# Designing a minibinder against a DUF4393 protein

The binder covers a mostly helical face of a DUF4393 domain-containing protein from Lactobacillaceae, along with neighboring loops. This surface mixes aromatic and aliphatic side chains with polar and charged ones. The binder, an 86-residue miniprotein, meets it with its first two helices.

Target sequence: MDNSNDKLHGKDYAWLAVEAAVASVPTFGPALQTAYFGAKNEKRFKRIEEFYNHLSEEVEKVKTQLTSSDEINQYSEQISQYMEKVNNIIESDPTLAKRSMLHNGFLNILKSPSKIDWEQEQYFTSIVPQIDLTDIKLLLGTQKLEPDKWIQIEDVVTFFDTQLDKFYLIGLCERLTNFGLFEKRFGSINMQSSGTVIDTYYRLTDLGRNFLTFTMEPPIAKNQNTNN

Starting binder sequence: SDAYRVVLKLFARNLAAGITKYAVEELEAGGDGDEIYKKLKKGLKELLKEYKKNNDNPEDIKEIEELIEKHLEFLQKAIEEKRRRQ

A model of the two together, with the target as the first chain:
């Protein structure tokens, strides 16, 4: 029996939605277009413009949740270093999911830069270019499980609406383990006529939960009561 | 708010640096230094114009103006050094 709570839904990725219709917030696009330095840079300019226009809109929506201007100034070097890394990623990578992860990280930084573990932030930003949509779905699926639950590949298969190759999913779990986002343990060793089978279990680490918090759990504008 | 104003200043500073980086890349690729300088100056002035629409704090505006002058000076020195190597 299919249980919608056991599978990822479109609403589980709502924050990944395309931000193509950038709002009416101020834009820096004229400056970038005026400094046009060749046709090959036009797509780079568009991505940067769209990113910062969208980010400006998101910052306005949550401005009551931002830290003080003094604290932002105190961390301005770390924030600028993050911005430089973001620019480098989005210049060369059109993936909207990665853009959304970097937006969310930005908002979390601006909310509480003193609570950011900046060594972890540097690591997280370094692996964002290597994370694709399937990795994101896997992480979100694992996050929705009971805390500390160990899963096997058979469980992972159920996270996706589309039948994905089992060895591909094993590869993803092993890659997330290599990043430190998953941890692995071995279970029973089973003998079969064709060889030995070792049950392998995976679980989200504390580092993996911090990665999800940073990249996927941004501050959200409080529900404004418009239905009086 | 003051925090939002500081964030917009950080955005403007980051974009100014990015535009200047693109100008330097074009210069290293063999572009005409005088044309690149003219375009950078115009682009940075447009950035300042847009920034002023959202922030009328005179100290912040002066900071961005000074940053623009530093970027233009940096590019001019890069142009002069490239001409010396040729």
């Amino acid at each position: 029996m299919d249980n919608s709570n056991d599978k990822l839904h479109g609403k589980d990725y709502a924050w990944l939605a395309v931000e193509a219709a950038v709002a009416s917030v101020p834009t820096f696009g004229p400056a970038l277009q005026t400094a046009y330095f060749g046709a090959k840079n036009e797509k780079r300019f568009k991505r940067i413009e769209e990113f910062y226009n969208h980010l400006s809109e998101e910052v306005e929506k949550v401005k009551t949740q931002l830290t003080s201007s003094d604290e932002i100034n105190q961390y301005s070097e770390q924030i600028s270093q993050y911005m430089e890394k973001v620019n480098n990623i989005i210049e060369s990578d059109p993936t909207l999911a990665k853009r959304s992860m970097l937006h969310n990280g930005f908002l979390n930084i601006l909310k509480s830069p003193s609570k950011i573990d900046w060594e972890q932030e540097q690591y997280f930003t370094s692996i964002v270019p290597q994370i694709d949509l399937t990795d994101i779905k896997l992480l979100l699926g694992t996050q929705k499980l009971e805390p500390d639950k160990w899963i096997q590949i058979e469980d992972v298969v159920t996270f996706f609406d589309t039948q994905l190759d089992k060895f591909y999913l094993i590869g993803l779990c092993e890659r997330l383990t290599n990043f430190g986002l998953f941890e692995k343990r071995f279970g029973s060793i089973n003998m079969q006529s064709s060889g030995t089978v070792i049950d392998t279990y995976y679980r989200l680490t504390d580092l993996g939960r911090n990665f999800l918090t940073f990249t996927m759990e941004p501050p959200i504008a409080k529900n404004q009561n418009t239905n009086n | 708010s003051d925090a939002y104003r500081v964030v917009l200043k950080l955005f403007a500073r980051n974009l100014a640096a990015g535009i200047t980086k693109y100008a330097v890349e074009e210069l290293e690729a063999g572009g005409d230094g005088d044309e690149i300088y003219k375009k950078l100056k115009k682009g940075l002035k447009e950035l300042l114009k847009e920034y002023k629409k959202n922030n009328d704090n005179p100290e912040d505006i002066k900071e961005i103006e000074e940053l623009i002058e530093k970027h233009l000076e940096f590019l001019q020195k890069a142009i002069e050094e490239k001409r010396r190597r040729q």

All structures here are computed, and so is every verdict on whether a swap strengthens, weakens or maintains binding; nothing is measured. Each design is built from and compared with the best so far, called the reference. Swaps are always in the binder.

## 1. N14S

What happens when N14, in helix 1, shortens to serine?

Result: Predicted binding is unchanged, and the starting design stays the reference. Asparagine hydrogen-bonds to target Y52 and N87 and rests against M83. Serine keeps the N87 bond and lies against Y52, so a smaller polar residue appears adequate here.

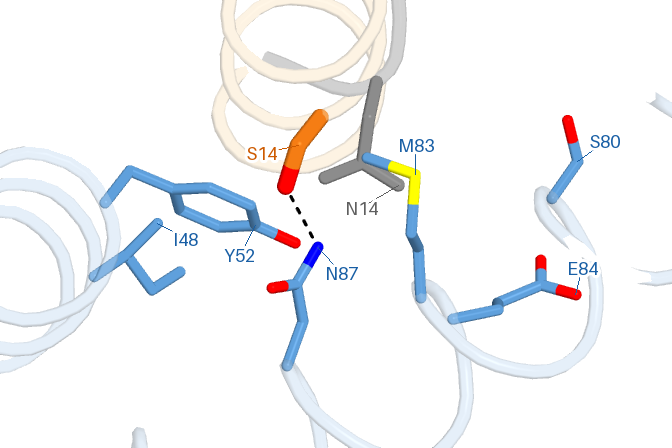
N14S near target Y52, M83 and N87, with the old side chain gray, the new one orange and target residues blue. Dashes in these pictures mark polar contacts in a single prediction; some don't hold up in repeat predictions, and the text doesn't count them.

## 2. Y51W

How does tryptophan compare with tyrosine at position 51 of helix 2?

Result: Predicted affinity rises, and Y51W enters the reference. Either ring only grazes target F28, while binder Y22 trades target F37 for N41. Tryptophan offers more nonpolar surface, but the contacts do not explain the gain.

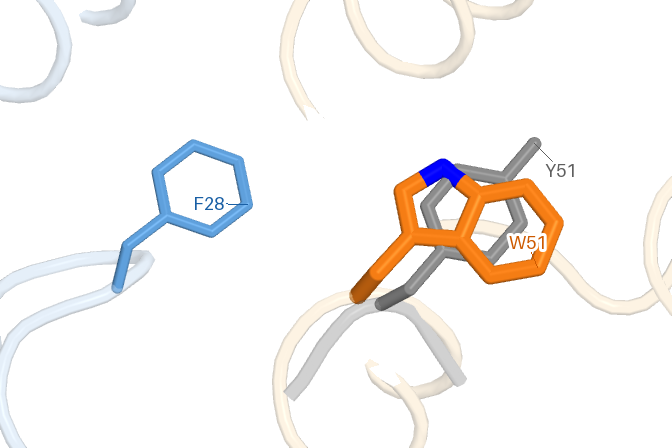
Y51W beside target F28.

## 3. V6L and Y22Q

What follows from putting leucine at 6 and glutamine at 22, both in helix 1?

Result: The pair is predicted to impair binding and is dropped. Leucine keeps valine's contact with target I72 and adds S69. Tyrosine lies against target N41, R44, F45 and E91 and hydrogen-bonds to E91, whereas glutamine retains only F45. Losing the ring and its hydroxyl is the likelier cause, though neither swap is tested alone.

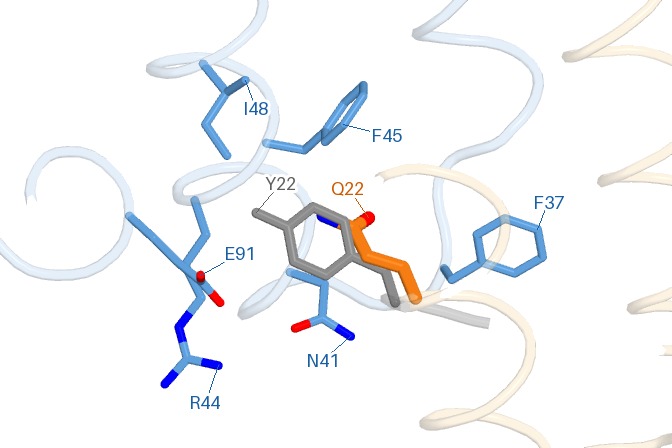
Y22Q among target N41, R44, F45 and E91.

## 4. G43S

Does giving G43, in helix 2, a serine side chain matter?

Result: Predicted affinity holds steady, so the reference stands. Glycine brushes target A31, T34 and A35. Serine sits against A35 and hydrogen-bonds to the A31 backbone, a bond that may only repay the cost of shedding water.

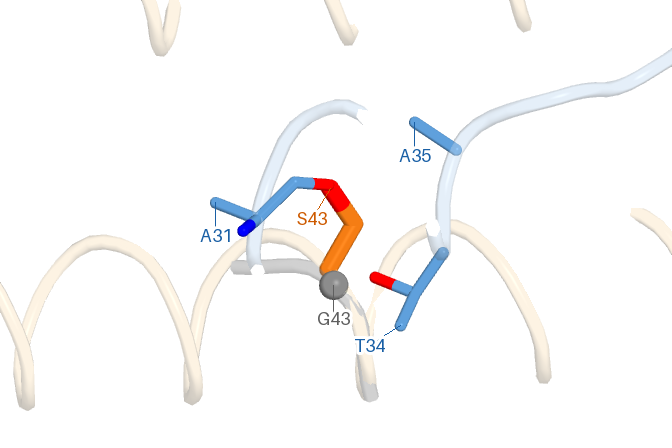
G43S next to target A31, T34 and A35.

## 5. G18A and N54T

What is the effect of alanine at 18 in helix 1 together with threonine at 54 in helix 2?

Result: Predicted binding is improved, and both swaps join the reference. Glycine has no lasting target contact, and alanine just reaches target N87. Asparagine skims target T27, while threonine has no consistent partner. These small changes explain little. Alanine may steady the helix, but neither swap can be credited separately.

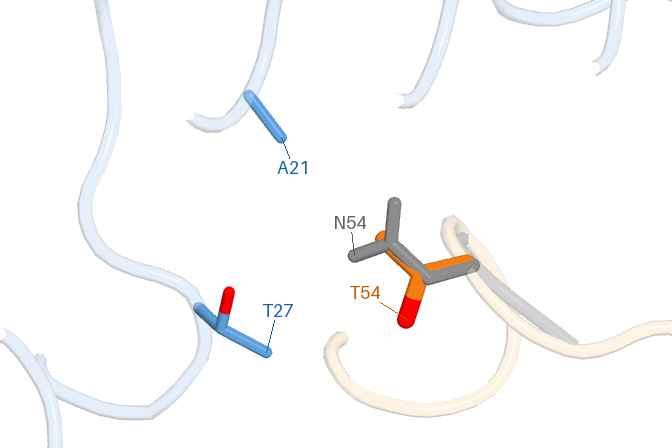
N54T near target A21 and T27, with the old binder superimposed on the new pose.

## 6. F11M and L15Q

How does helix 1 fare with methionine at 11 and glutamine at 15?

Result: Predicted binding is unchanged, and neither swap is kept. Phenylalanine nestles among target F28, Y52, L55, S56, M83 and F106, of which methionine retains L55 and S56. Glutamine, like leucine, contacts target F28 and Y52. Binder V7 newly meets target V59, which may offset part of the lost packing.

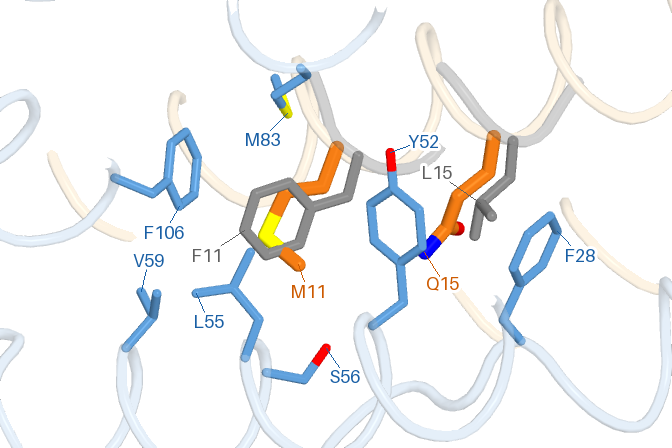
F11M and L15Q with target F28, Y52, L55, S56, M83 and F106.

## 7. N14F

What does phenylalanine do at position 14?

Result: Predicted affinity falls, so N14 stays. The ring presses against target Y52, S80 and M83 but cannot replace asparagine's hydrogen bonds to Y52 and N87. Nearby, binder L10 loses target I79 and binder F11 loses M83. Since serine is tolerated, lost polarity, added bulk or both are plausible causes.

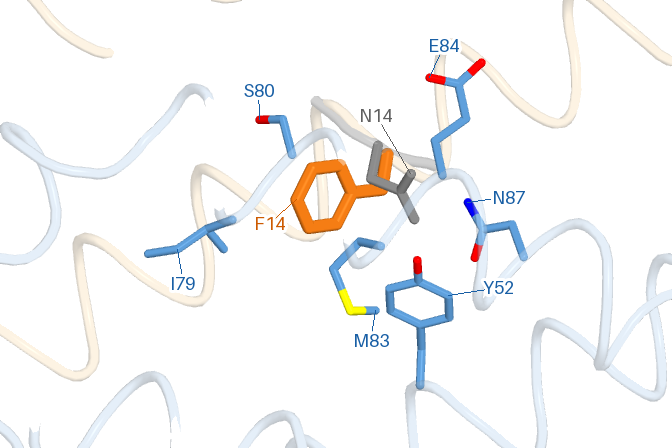
N14F among target Y52, S80, M83 and N87.

## 8. K53T

What comes of exchanging K53, in helix 2, for uncharged threonine?

Result: The swap leaves predicted binding unchanged and is not retained. Neither side chain holds a steady contact with the target, which suggests that this charge contributes little.

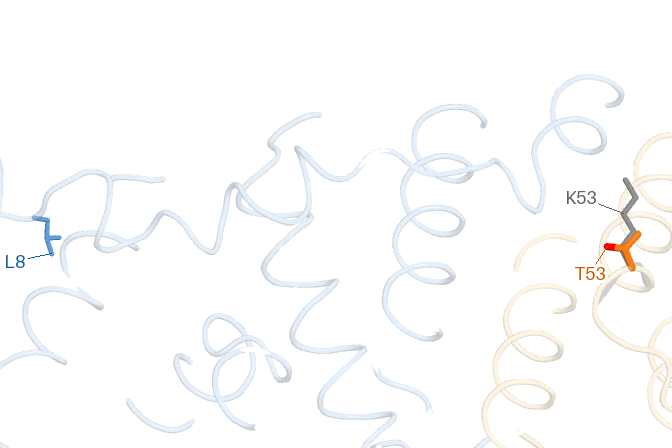
K53T with target L8.

## 9. F11M

How does methionine at 11 perform with L15 left in place?

Result: Predicted affinity stays level, and the reference keeps F11. Methionine preserves contact with target F28, Y52, L55 and S56 but gives up M83 and F106. A flexible hydrophobic chain apparently serves about as well as the ring.

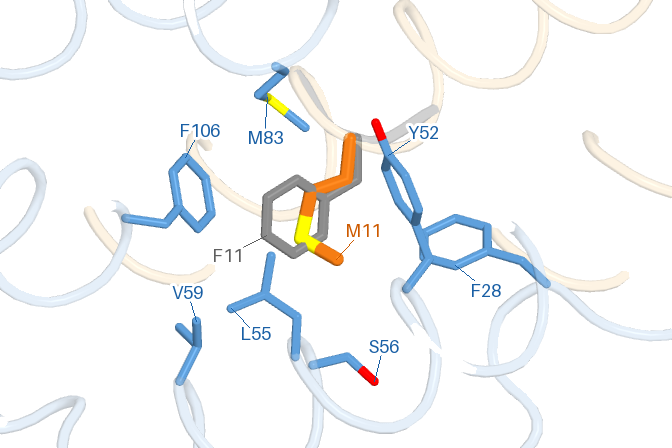
F11M among target F28, Y52, L55, S56, M83 and F106.

## 10. E26F

What if E26, in helix 1, becomes phenylalanine?

Result: No change in binding is predicted, so E26 remains. Both side chains lean on target F37, and binder K39 loses its hydrogen bond to the target Y36 backbone. Pairing aromatic rings brings no evident net benefit at this position.

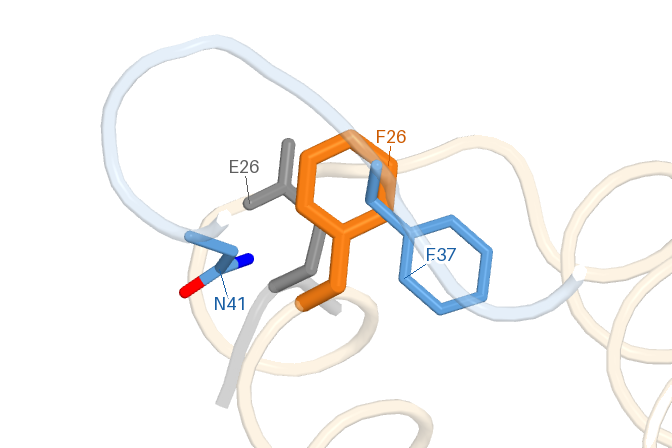
E26F near target F37 and N41.

## 11. L40I

Does it matter whether position 40 of helix 2 holds leucine or isoleucine?

Result: Predicted binding is unchanged, and leucine stays. Isoleucine keeps leucine's contact with target F37 and adds A35, but binder Y22 and A23 both lose F37. The nonpolar packing seems rearranged with no net gain.

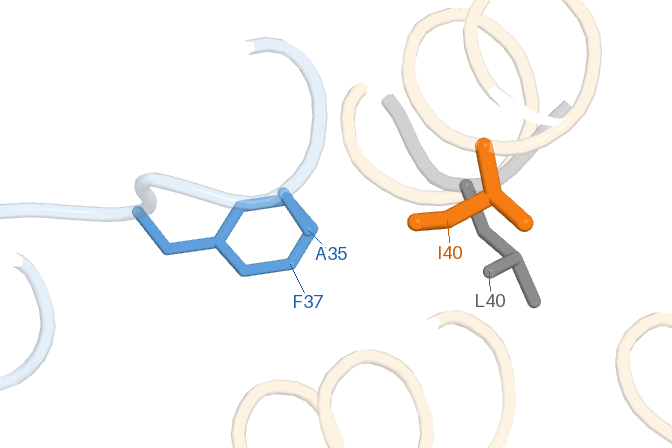
L40I beside target A35 and F37.

## 12. K53V

How does nonpolar valine fare in place of K53?

Result: Predicted affinity is about the same, and the reference stands. Lysine has no stable partner, and valine makes only glancing contact with target A23. As with threonine, the position seems too peripheral to matter much.

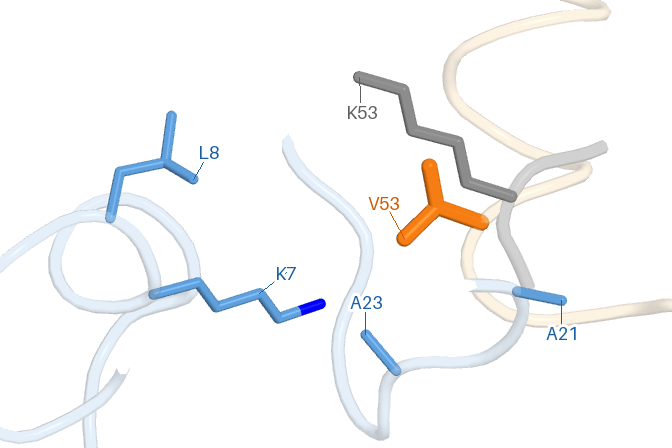
K53V with target K7, L8, A21 and A23.

## 13. D56N

What happens when D56, in a binder loop, loses its charge by becoming asparagine?

Result: Predicted binding is unchanged, so the swap is set aside. Aspartate makes no sustained target contact, while asparagine settles against target A20. Touching so small a side chain probably buries little surface.

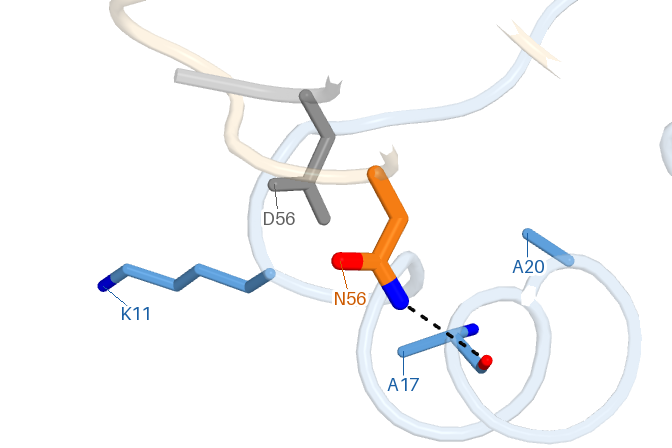
D56N near target K11, A17 and A20.

## 14. N14F and E25I

What is the outcome of pairing phenylalanine at 14 with isoleucine at 25, also in helix 1?

Result: Predicted binding is reduced, and both swaps are discarded. Phenylalanine again contacts target Y52, S80 and M83 at the expense of the hydrogen bonds to Y52 and N87. Isoleucine forfeits glutamate's salt bridge to target R44 and finds no steady partner. N14F is already unfavorable alone, so the salt bridge's worth remains unclear.

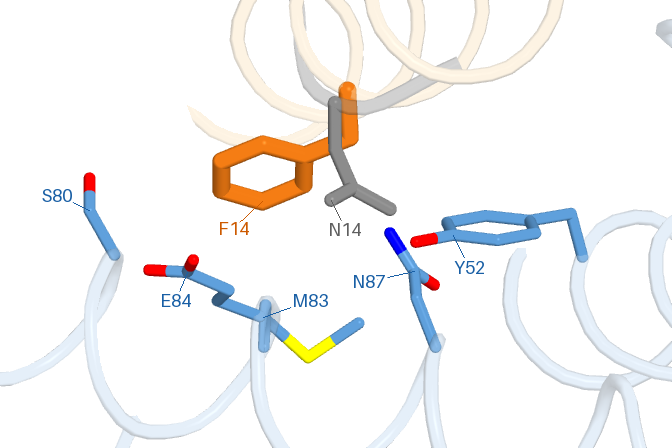
N14F with target Y52, S80, M83 and N87.

## 15. N14S and L15Q

What do serine at 14 and glutamine at 15 do side by side?

Result: Together they are predicted to impair binding, and the reference is retained. Serine keeps the hydrogen bonds to target Y52 and N87 but loses M83. Glutamine keeps leucine's contact with target F28 and trades Y52 for F45. Each swap appears earlier in a neutral design, though in a different setting. Shrinking one residue while making its neighbor polar may weaken the packing around Y52 too much.

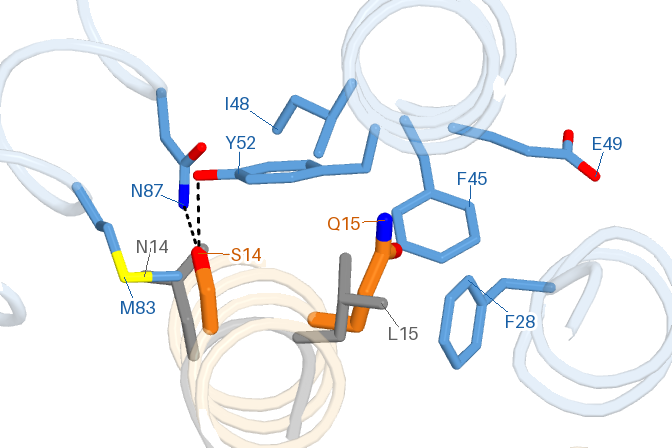
N14S and L15Q among target F28, F45, Y52, M83 and N87.

## 16. A23F

What follows when A23, in helix 1, grows to phenylalanine?

Result: The swap is predicted to improve binding and becomes part of the reference. Both residues contact target F37, but the ring can plausibly cover more of it. Binder L15 and A18 also gain target F45, and binder Y4 hydrogen-bonds to the target S56 backbone. Some contacts lapse, including binder I36 with F37, so the gain may reflect a broader resettling.

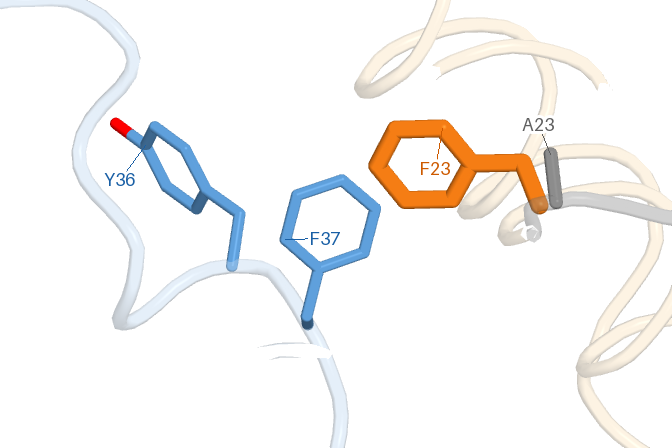
A23F beside target Y36 and F37.

## The best design

Design 16 is the best overall, carrying G18A, A23F, Y51W and N54T. Its predicted binding is far better than the starting design's, and its interface is modelled with confidence.

Final binder sequence: SDAYRVVLKLFARNLAAAITKYFVEELEAGGDGDEIYKKLKKGLKELLKEWKKTNDNPEDIKEIEELIEKHLEFLQKAIEEKRRRQ

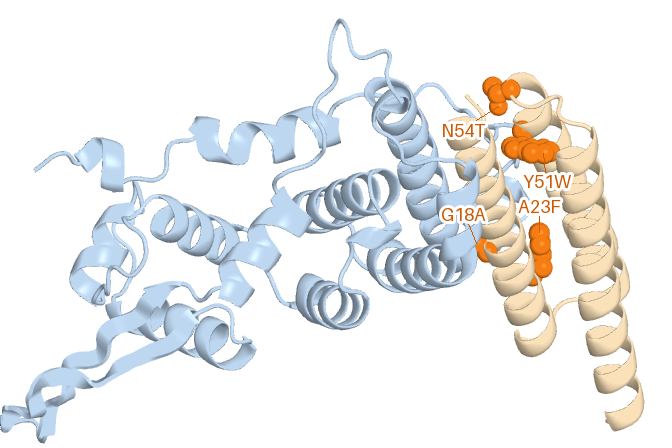
The final complex, with the target pale blue, the binder pale orange and side chains that differ from the start as orange spheres.

## What this target wants from a binder

The predictions favor a largely hydrophobic face on helix 1. Binder V6, V7 and L10 cover target I72, L110 and I79. Position 11 suits phenylalanine or methionine near target Y52 and L55, while binder L15 and I19 share target F45. An aromatic ring against target F37 is favored at 23, though it adds nothing evident at 26.

Polar groups have specific places. Position 14 favors a small hydrogen-bonding side chain, asparagine or serine, facing target N87. Tyrosine at 22 combines packing on target F45 with a hydrogen bond to E91. Binder K21 and E25 form salt bridges to target E91 and R44, although their value is never isolated.

On helix 2, the predictions favor tryptophan at 51, which in the final model joins binder L47 and E50 against target F28. A18 and T54 are supported only as a pair, and the swaps tried at 40, 43, 53 and 56 make little predicted difference. The predictions argue against phenylalanine at 14, against N14S combined with L15Q, and against V6L combined with Y22Q, where losing the tyrosine is the likelier problem.